Target, a Bacillaceae NADPH-dependent FMN reductase-like domain-containing protein: MTKAVVITGSPKKTSRLNGPVVYVISDLELKGCDVSHVVVADLPAEDLLYANFTSDAIIHATQLVKDADIVVVATQVYKASYTGVLKCFLDLVPERGLAGKKVLPLAMGGTTAHLLMLEFALKPVLSVLGANAIEQGVFIQDKQVVRAADDSFELGEDCKLRLDQAVEGLLEGVTIEQVV

Starting minibinder, 70 residues: MSKEEREQKAAMKKMAKFLRERVLIRIKMGKSAQDAIDKTIDTYKSLFAPSNIKTYKEALEEYFKEQGLL

Co-folded model of the target and the binder:
Amino acid sequence: MTKAVVITGSPKKTSRLNGPVVYVISDLELKGCDVSHVVVADLPAEDLLYANFTSDAIIHATQLVKDADIVVVATQVYKASYTGVLKCFLDLVPERGLAGKKVLPLAMGGTTAHLLMLEFALKPVLSVLGANAIEQGVFIQDKQVVRAADDSFELGEDCKLRLDQAVEGLLEGVTIEQVV
Amino acid sequence: MSKEEREQKAAMKKMAKFLRERVLIRIKMGKSAQDAIDKTIDTYKSLFAPSNIKTYKEALEEYFKEQGLL
């Protein structure tokens, strides 16, 4: 069974980044993946900040990454880069912890002028962790994600199309066991 | 019941239906009903208020018990 882990790198648990993230989780599930969700903001802040490798919460979260065939790394753009809290978590991923995995970066920001942070900030870190199949990535503008009154998110149609294509790319060449 | 209460109740019903469908996917993958519920709640809890986590979890447990799966 194909395992996927989706990492939400926002320091705010209620971020609009959750809209695209949950959209991707749902699509991977519908396509037969066993999906786990690591919300970095739920991890103990002292363990992240001070690199406590022996924390049970950290060990569990990094074990989900280790077990995954597919890794989605989602972040908001902070200062033309990814978030500091995401870097704290990635610093705790073991050497070569993304080797042999398909990796999709997602970034959300206020202006498309920051889309280059995927290439010049985030992907270099993913490459150092051994990622050898990094997808193009998806840059999402904040305005394409609206929180509805029913706790759901509404995504722009172009955003949904690009996310759908990105998930198809992640699953290309991956064997999915299906239960009929 | 106020307008806001009616809208919130409708939203919770819609979310509960969504969560049930995702639990079923995990059961079809071979997870126990309880493990599927727990993992589904953990996976999607960022969508709903933390105060509603227990409510959604209990609603899922009740539903799957009624279905004979829990």
């Amino acid at each position: 069974m194909t395992k996927a882990v989706v990492i939400t790198g926002s320091p705010k648990k209620t971020s609009r980044l959750n809209g695209p993230v949950v959209y991707v989780i749902s699509d991977l599930e519908l396509k037969g993946c066993d999906v786990s969700h690591v919300v970095v903001a739920d991890l103990p802040a002292e363990d992240l900040l001070y690199a406590n490798f022996t924390s049970d919460a950290i060990i569990h979260a990094t074990q989900l990454v280790k077990d995954a065939d597919i890794v989605v790394v989602a972040t908001q753009v902070y200062k033309a880069s990814y978030t500091g809290v995401l870097k704290c978590f990635l610093d705790l991923v073991p050497e070569r912890g993304l080797a042999g995995k398909k990796v999709l970066p997602l970034a959300m920001g206020g202006t498309t002028a920051h889309l280059l942070m995927l290439e010049f900030a985030l992907k270099p870190v993913l490459s150092v962790l051994g990622a050898n199949a990094i997808e193009q990535g998806v840059f999402i503008q904040d305005k394409q994600v609206v929180r509805a009154a029913d706790d759901s998110f509404e995504l722009g149609e172009d955003c949904k199309l690009r996310l759908d294509q990105a998930v198809e790319g992640l699953l290309e060449g991956v064997t999915i066991e299906q239960v009929v | 019941m106020s307008k806001e209460e009616r809208e919130q109740k409708a939203a919770m019903k819609k979310m509960a239906k969504f969560l049930r469908e995702r639990v079923l996917i995990r059961i079809k993958m071979g997870k126990s009903a309880q493990d599927a519920i727990d993992k589904t709640i953990d996976t999607y809890k960022s969508l709903f208020a933390p105060s509603n986590i227990k409510t959604y979890k209990e609603a899922l447990e009740e539903y799957f018990k009624e279905q004979g799966l829990l």

The site spans a target helix carrying V22, I25, S26, E29 and L30, a strand from D34 to V39, and a loop around D150. The binder meets it mainly with its first two helices. Nothing here is measured in a lab: structures and outcomes alike are computed.

## Round 1: A11K, S46D, L47D

Together, these substitutions appear to strongly disfavor predicted binding, leaving no reliable pose. Originally, A11 rests against target D150, S46 grazes the target, and L47 packs on target V22 and F153. Putting a charge on that greasy patch is a plausible cost, though it isn't isolated.

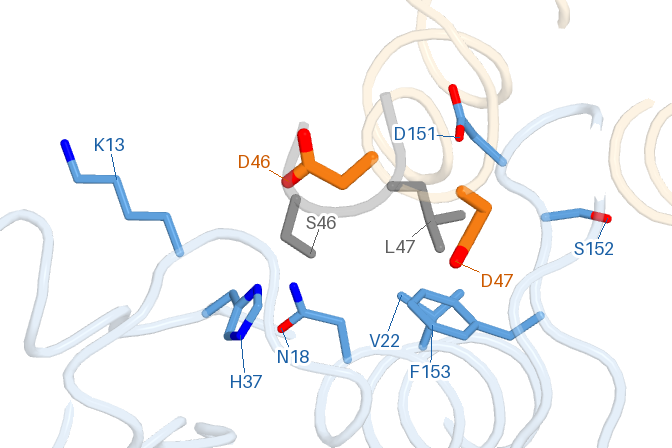
L47D and S46D near target N18, V22, H37 and F153, with old side chains gray, new ones orange and target residues blue. Only one of the repeated predictions is pictured each time, with dashes for its possible hydrogen bonds; the text counts only contacts that most of the models share.

## Round 2: M15G, F18L, R22Q

The model estimates that this trio greatly diminishes binding, and cannot place it confidently. M15 and F18 make little contact, but R22 hydrogen-bonds to target S26, pairs with E29 and leans on L30. Glutamine cannot form that salt bridge, and glycine may also loosen helix 1.

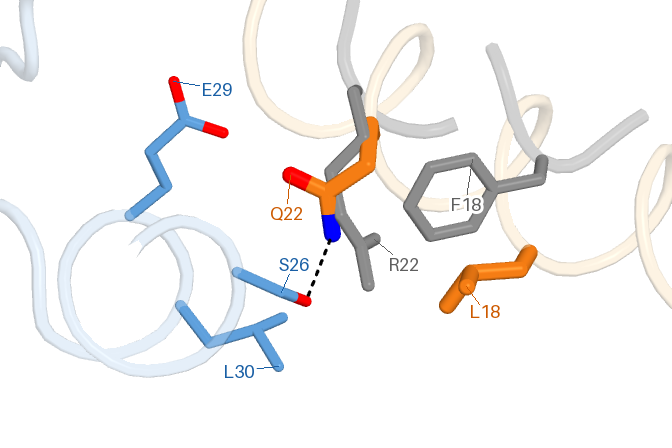
R22Q and F18L beside target S26, E29 and L30.

## Round 3: Y56M

Y56M is predicted to make a better binder, and becomes the working design. Neither side chain at this helix 3 position steadily touches the target, and binder L47 actually loses target F153. The contacts don't explain the gain.

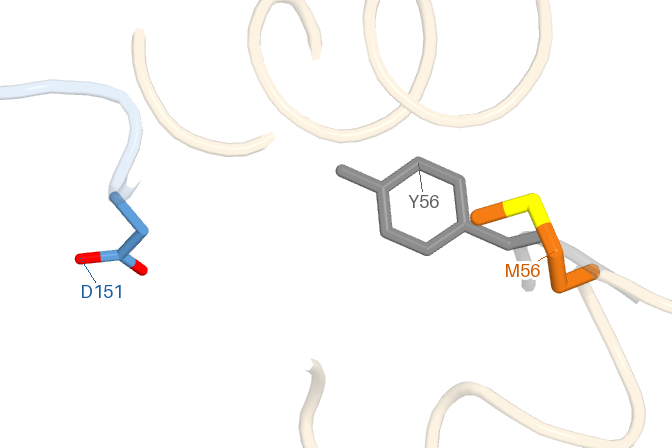
Y56M shown with target D151.

## Round 4: M29K, D42N

This pair is a large predicted regression from the working design, with no dependable pose. Binder M29 lies across target M1, G32, C33 and D34, while binder D42 has no steady partner. Disturbed packing at 29 is possible, but the two effects can't be separated.

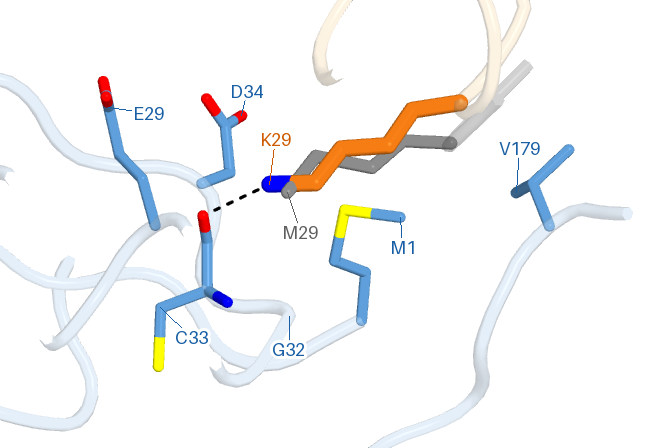
M29K among target M1, G32, C33 and D34.

## Round 5: M29F, Y44H

Taken together, M29F and Y44H appear to hurt predicted binding badly, and the pose becomes uncertain. Besides altering the packing at 29, they remove a tyrosine that covers target I25 and hydrogen-bonds to target E29. The shorter histidine may be unable to do both.

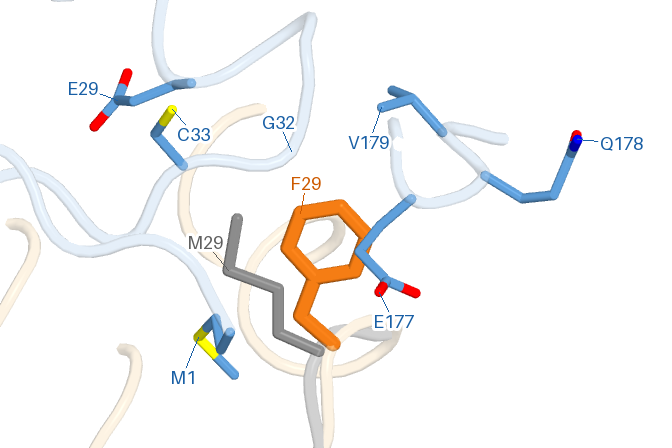
M29F overlaid on the earlier design's pose, near target M1, G32 and C33.

## Round 6: S46E

By the model's estimate, S46E alone sharply reduces binding and leaves no trustworthy pose. The serine only brushes target K13, H37 and V39. A carboxylate may be poorly tolerated against this partly nonpolar surface, which would also fit the aspartate in round 1.

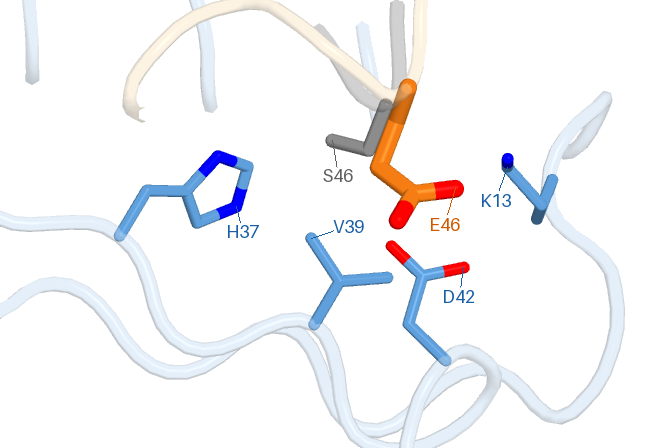
S46E overlaid on the earlier design's pose, near target K13, H37, V39 and D42.

## Round 7: R22M, M29V, Y44M

This combination is predicted to be a much worse binder, without a settled pose. R22 and Y44 both make polar contacts with target E29, which methionines cannot reproduce, and valine shortens the side chain lying on target M1 and G32. Any of these could contribute.

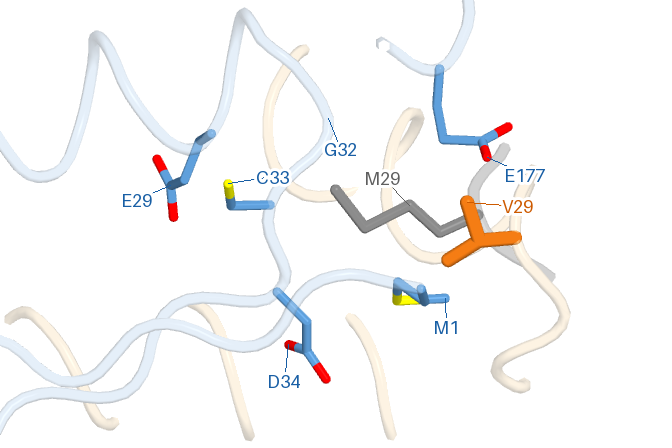
M29V overlaid on the earlier design's pose, near target M1, G32, C33 and D34.

## Round 8: R22K, K28E, K39I

The prediction puts this variant far behind the working design, with no credible placement. Lysine keeps the charge at 22 but offers fewer hydrogen-bond donors. K28 normally touches target V180, and K39 pairs with target D34 and hydrogen-bonds to S36, neither of which an isoleucine side chain can do.

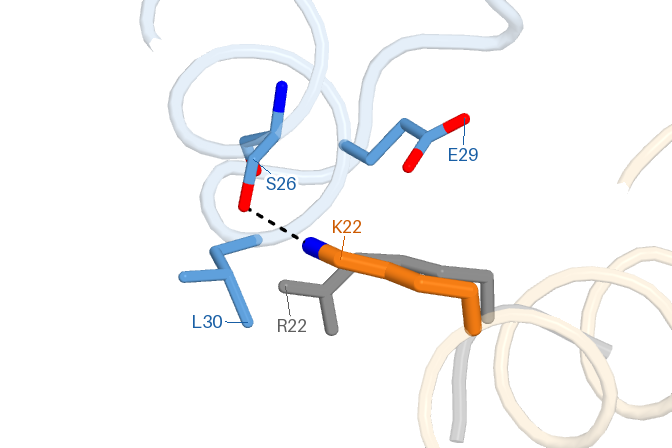
R22K beside target S26, E29 and L30.

## Round 9: M29S, K39F, L47M

As a set, these appear very unfavorable for predicted binding, and no clear pose emerges. Serine offers less packing surface than M29, phenylalanine removes the charge facing target D34, and methionine reshapes the contact with target V22. Their shares are unknown.

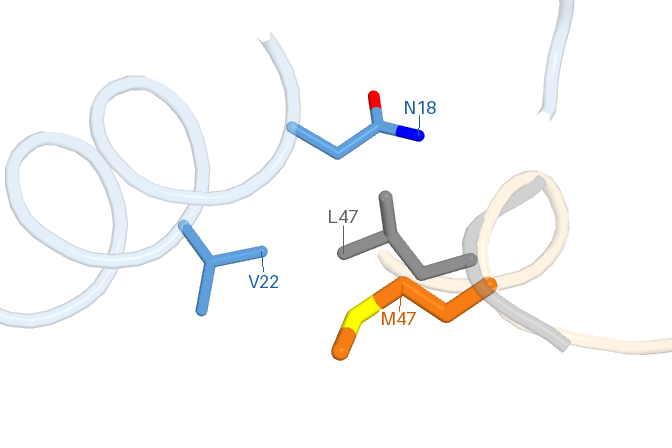
L47M overlaid on the earlier design's pose, near target N18 and V22.

## Round 10: A11R, K39L

The model estimates a steep drop in binding for this pair and finds no convincing pose. Arginine might crowd the spot where A11 meets target D150, and leucine cannot keep K39's polar links to target D34 and S36. All three nonpolar replacements at 39 fare badly, though always alongside other changes.

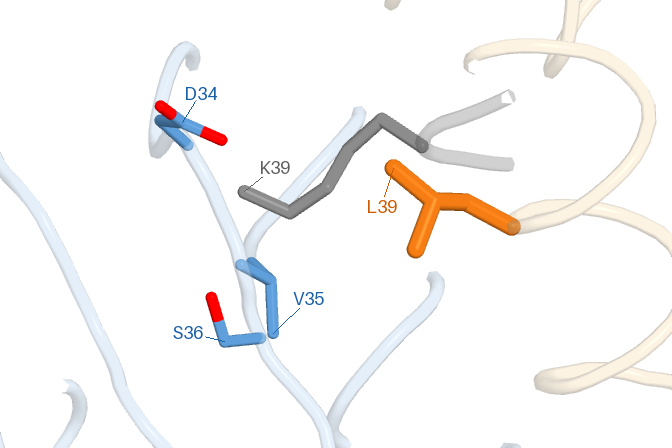
K39L facing target D34, V35 and S36.

## Round 11: K45R, S46V

This pair probably binds better, according to the prediction, and is carried forward. K45 has no steady contact, whereas R45 lies on target V39 and forms a salt bridge with target D42. V46 packs on target N18, H37 and V39, where serine makes only glancing contact. Binder L47 regains target F153, while M29 loses target D34. Both new side chains plausibly help.

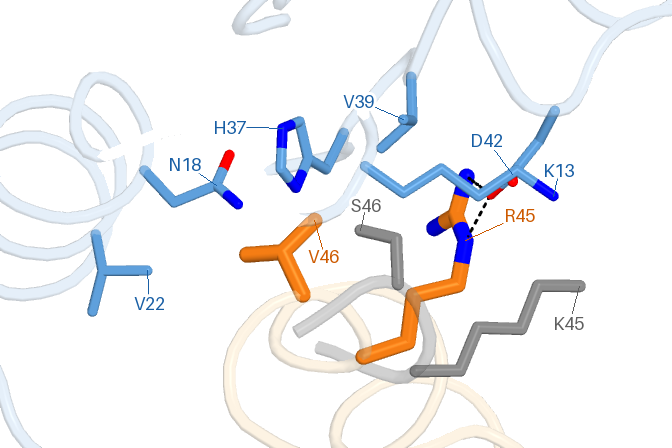
S46V and K45R against target N18, H37, V39 and D42.

## Round 12: K14E, K39R, R45W

Against the working design, this is a large predicted step back. Binder E14 loses the lysine's faint contact with target D150, and R39, despite its charge, holds neither target D34 nor S36. W45 packs on target K13, V39 and D42 but gives up the salt bridge. Added bulk seems not to make up for the lost charge pairs.

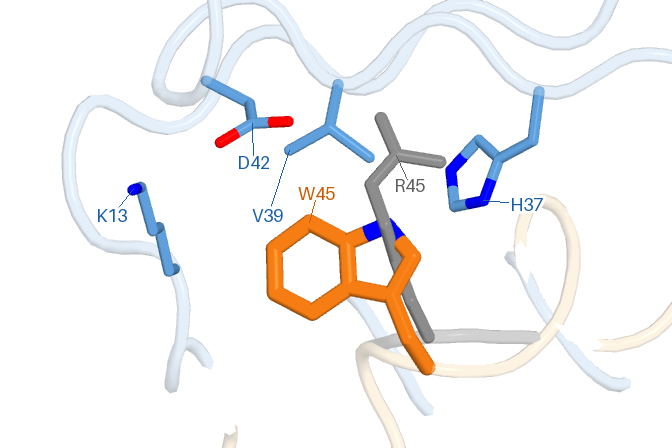
R45W near target K13, H37, V39 and D42.

## Round 13: F18L, K31G, L47A

Combined, these appear to weaken predicted binding greatly. L18 loses a light touch on target S26, G31 drops the salt bridge to target D34, and A47 hardly reaches target V22, where leucine covers both V22 and F153. The loss of both polar and hydrophobic contacts is a likely explanation.

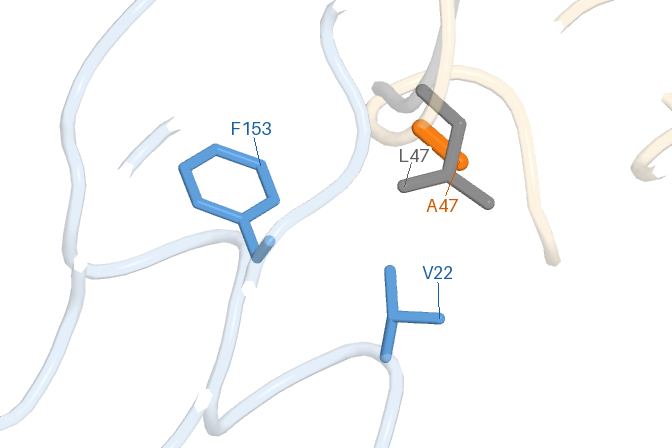
L47A facing target V22 and F153.

## Round 14: R22M

The model estimates that R22M by itself diminishes binding. Methionine packs on target S26 but loses arginine's hydrogen bond there, its salt bridge to target E29 and its contact with L30. Binder I25 and Y44 pick up some packing, apparently too little to replace those polar interactions.

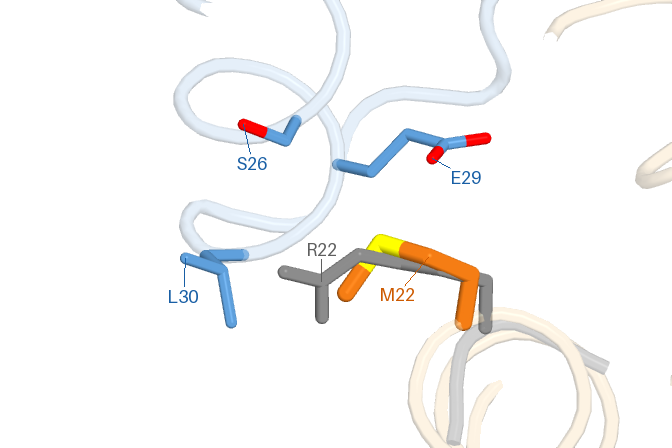
R22M beside target S26, E29 and L30.

## Round 15: E7I, M15R, M29R

This trio is predicted to be a better binder and becomes the working design. Positions 7 and 15 previously have no steady contact; now I7 packs on target D150 and R15 hydrogen-bonds to its backbone. R29 keeps methionine's packing on target M1 and G32 and adds a hydrogen bond to the backbone of target E29.

Elsewhere, binder R45 gains a hydrogen bond to the target H37 backbone, while K31 loses its salt bridge and L47 loses target F153. No substitution can take sole credit.

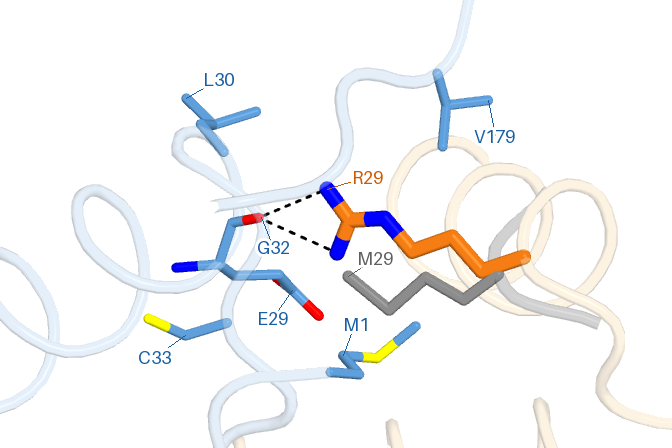
M29R among target M1, E29, L30 and G32.

## Round 16: R22M, R29T, K31V

These three mark a predicted regression from the working design. M22 keeps only the packing on target L30, T29 reaches only target M1, and V31 loses a marginal contact with target D34. R22M is already unfavorable alone, so the other two need not be responsible.

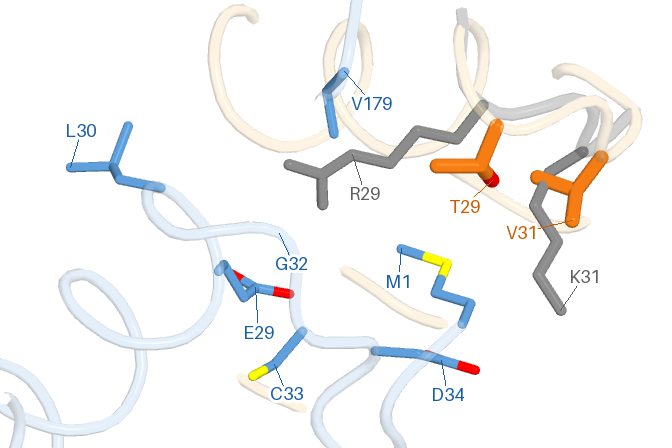
R29T and K31V near target M1, E29, G32 and D34.

## Round 17: R26Y, R29E

Taken as a pair, these appear to strongly disfavor predicted binding. Y26 packs on and hydrogen-bonds to target E29, but lacks arginine's salt bridge and its bond to the target V35 backbone. The new binder glutamate touches only target M1. Removing two positive charges and adding a negative one probably suits this acidic patch poorly.

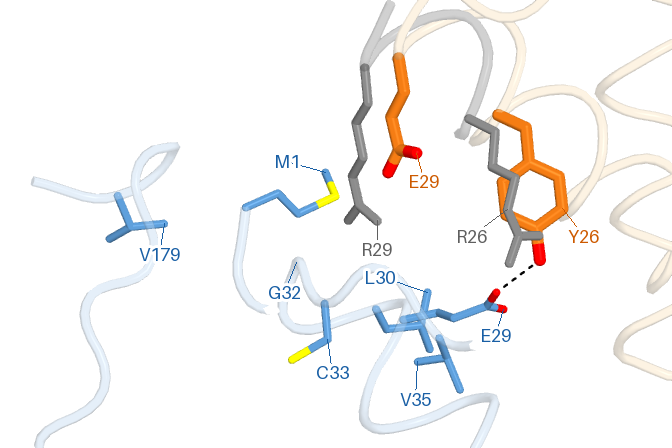
R29E and R26Y near target M1, E29, G32 and V35.

## What the predictions favor

The best design is the one from round 15, carrying E7I, M15R, M29R, K45R, S46V and Y56M. It is predicted to bind far better than the start, with a confidently modelled interface.

Final sequence: MSKEERIQKAAMKKRAKFLRERVLIRIKRGKSAQDAIDKTIDTYRVLFAPSNIKTMKEALEEYFKEQGLL

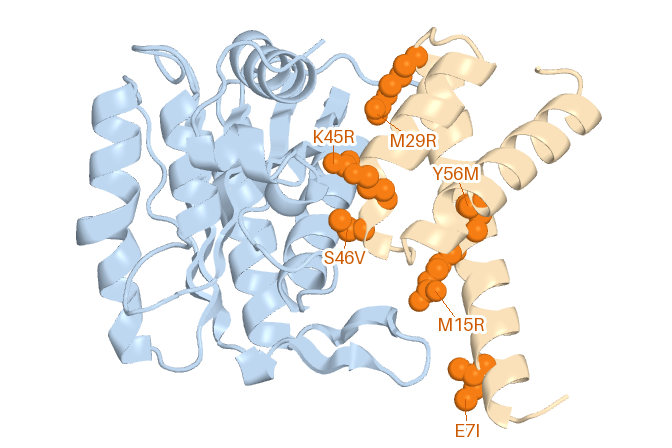
The final complex, with the target pale blue, the binder pale orange and side chains that differ from the start as orange spheres.

The predictions favor surrounding target E29 with hydrogen-bond donors: binder R22, R26 and Y44 at its side chain, and R29 at its backbone. Of these, only R22 is tested alone. Binder K39 and R45 supply positive charges for target D34 and D42.

Between these charge pairs, the favored side chains provide packing: binder T43 on target I25, Y44 and L47 on target V22, and a compact, nonpolar V46 against target N18, H37 and V39. Binder I7, A11 and R15 hold the D150 loop, and M56 is favored for reasons the contacts don't reveal.

The clearest things to avoid are glutamate at binder position 46 and methionine at 22. Combined substitutions also argue, less directly, against replacing K39, shrinking or charging L47, and trading away the arginines at 26, 29 and 45.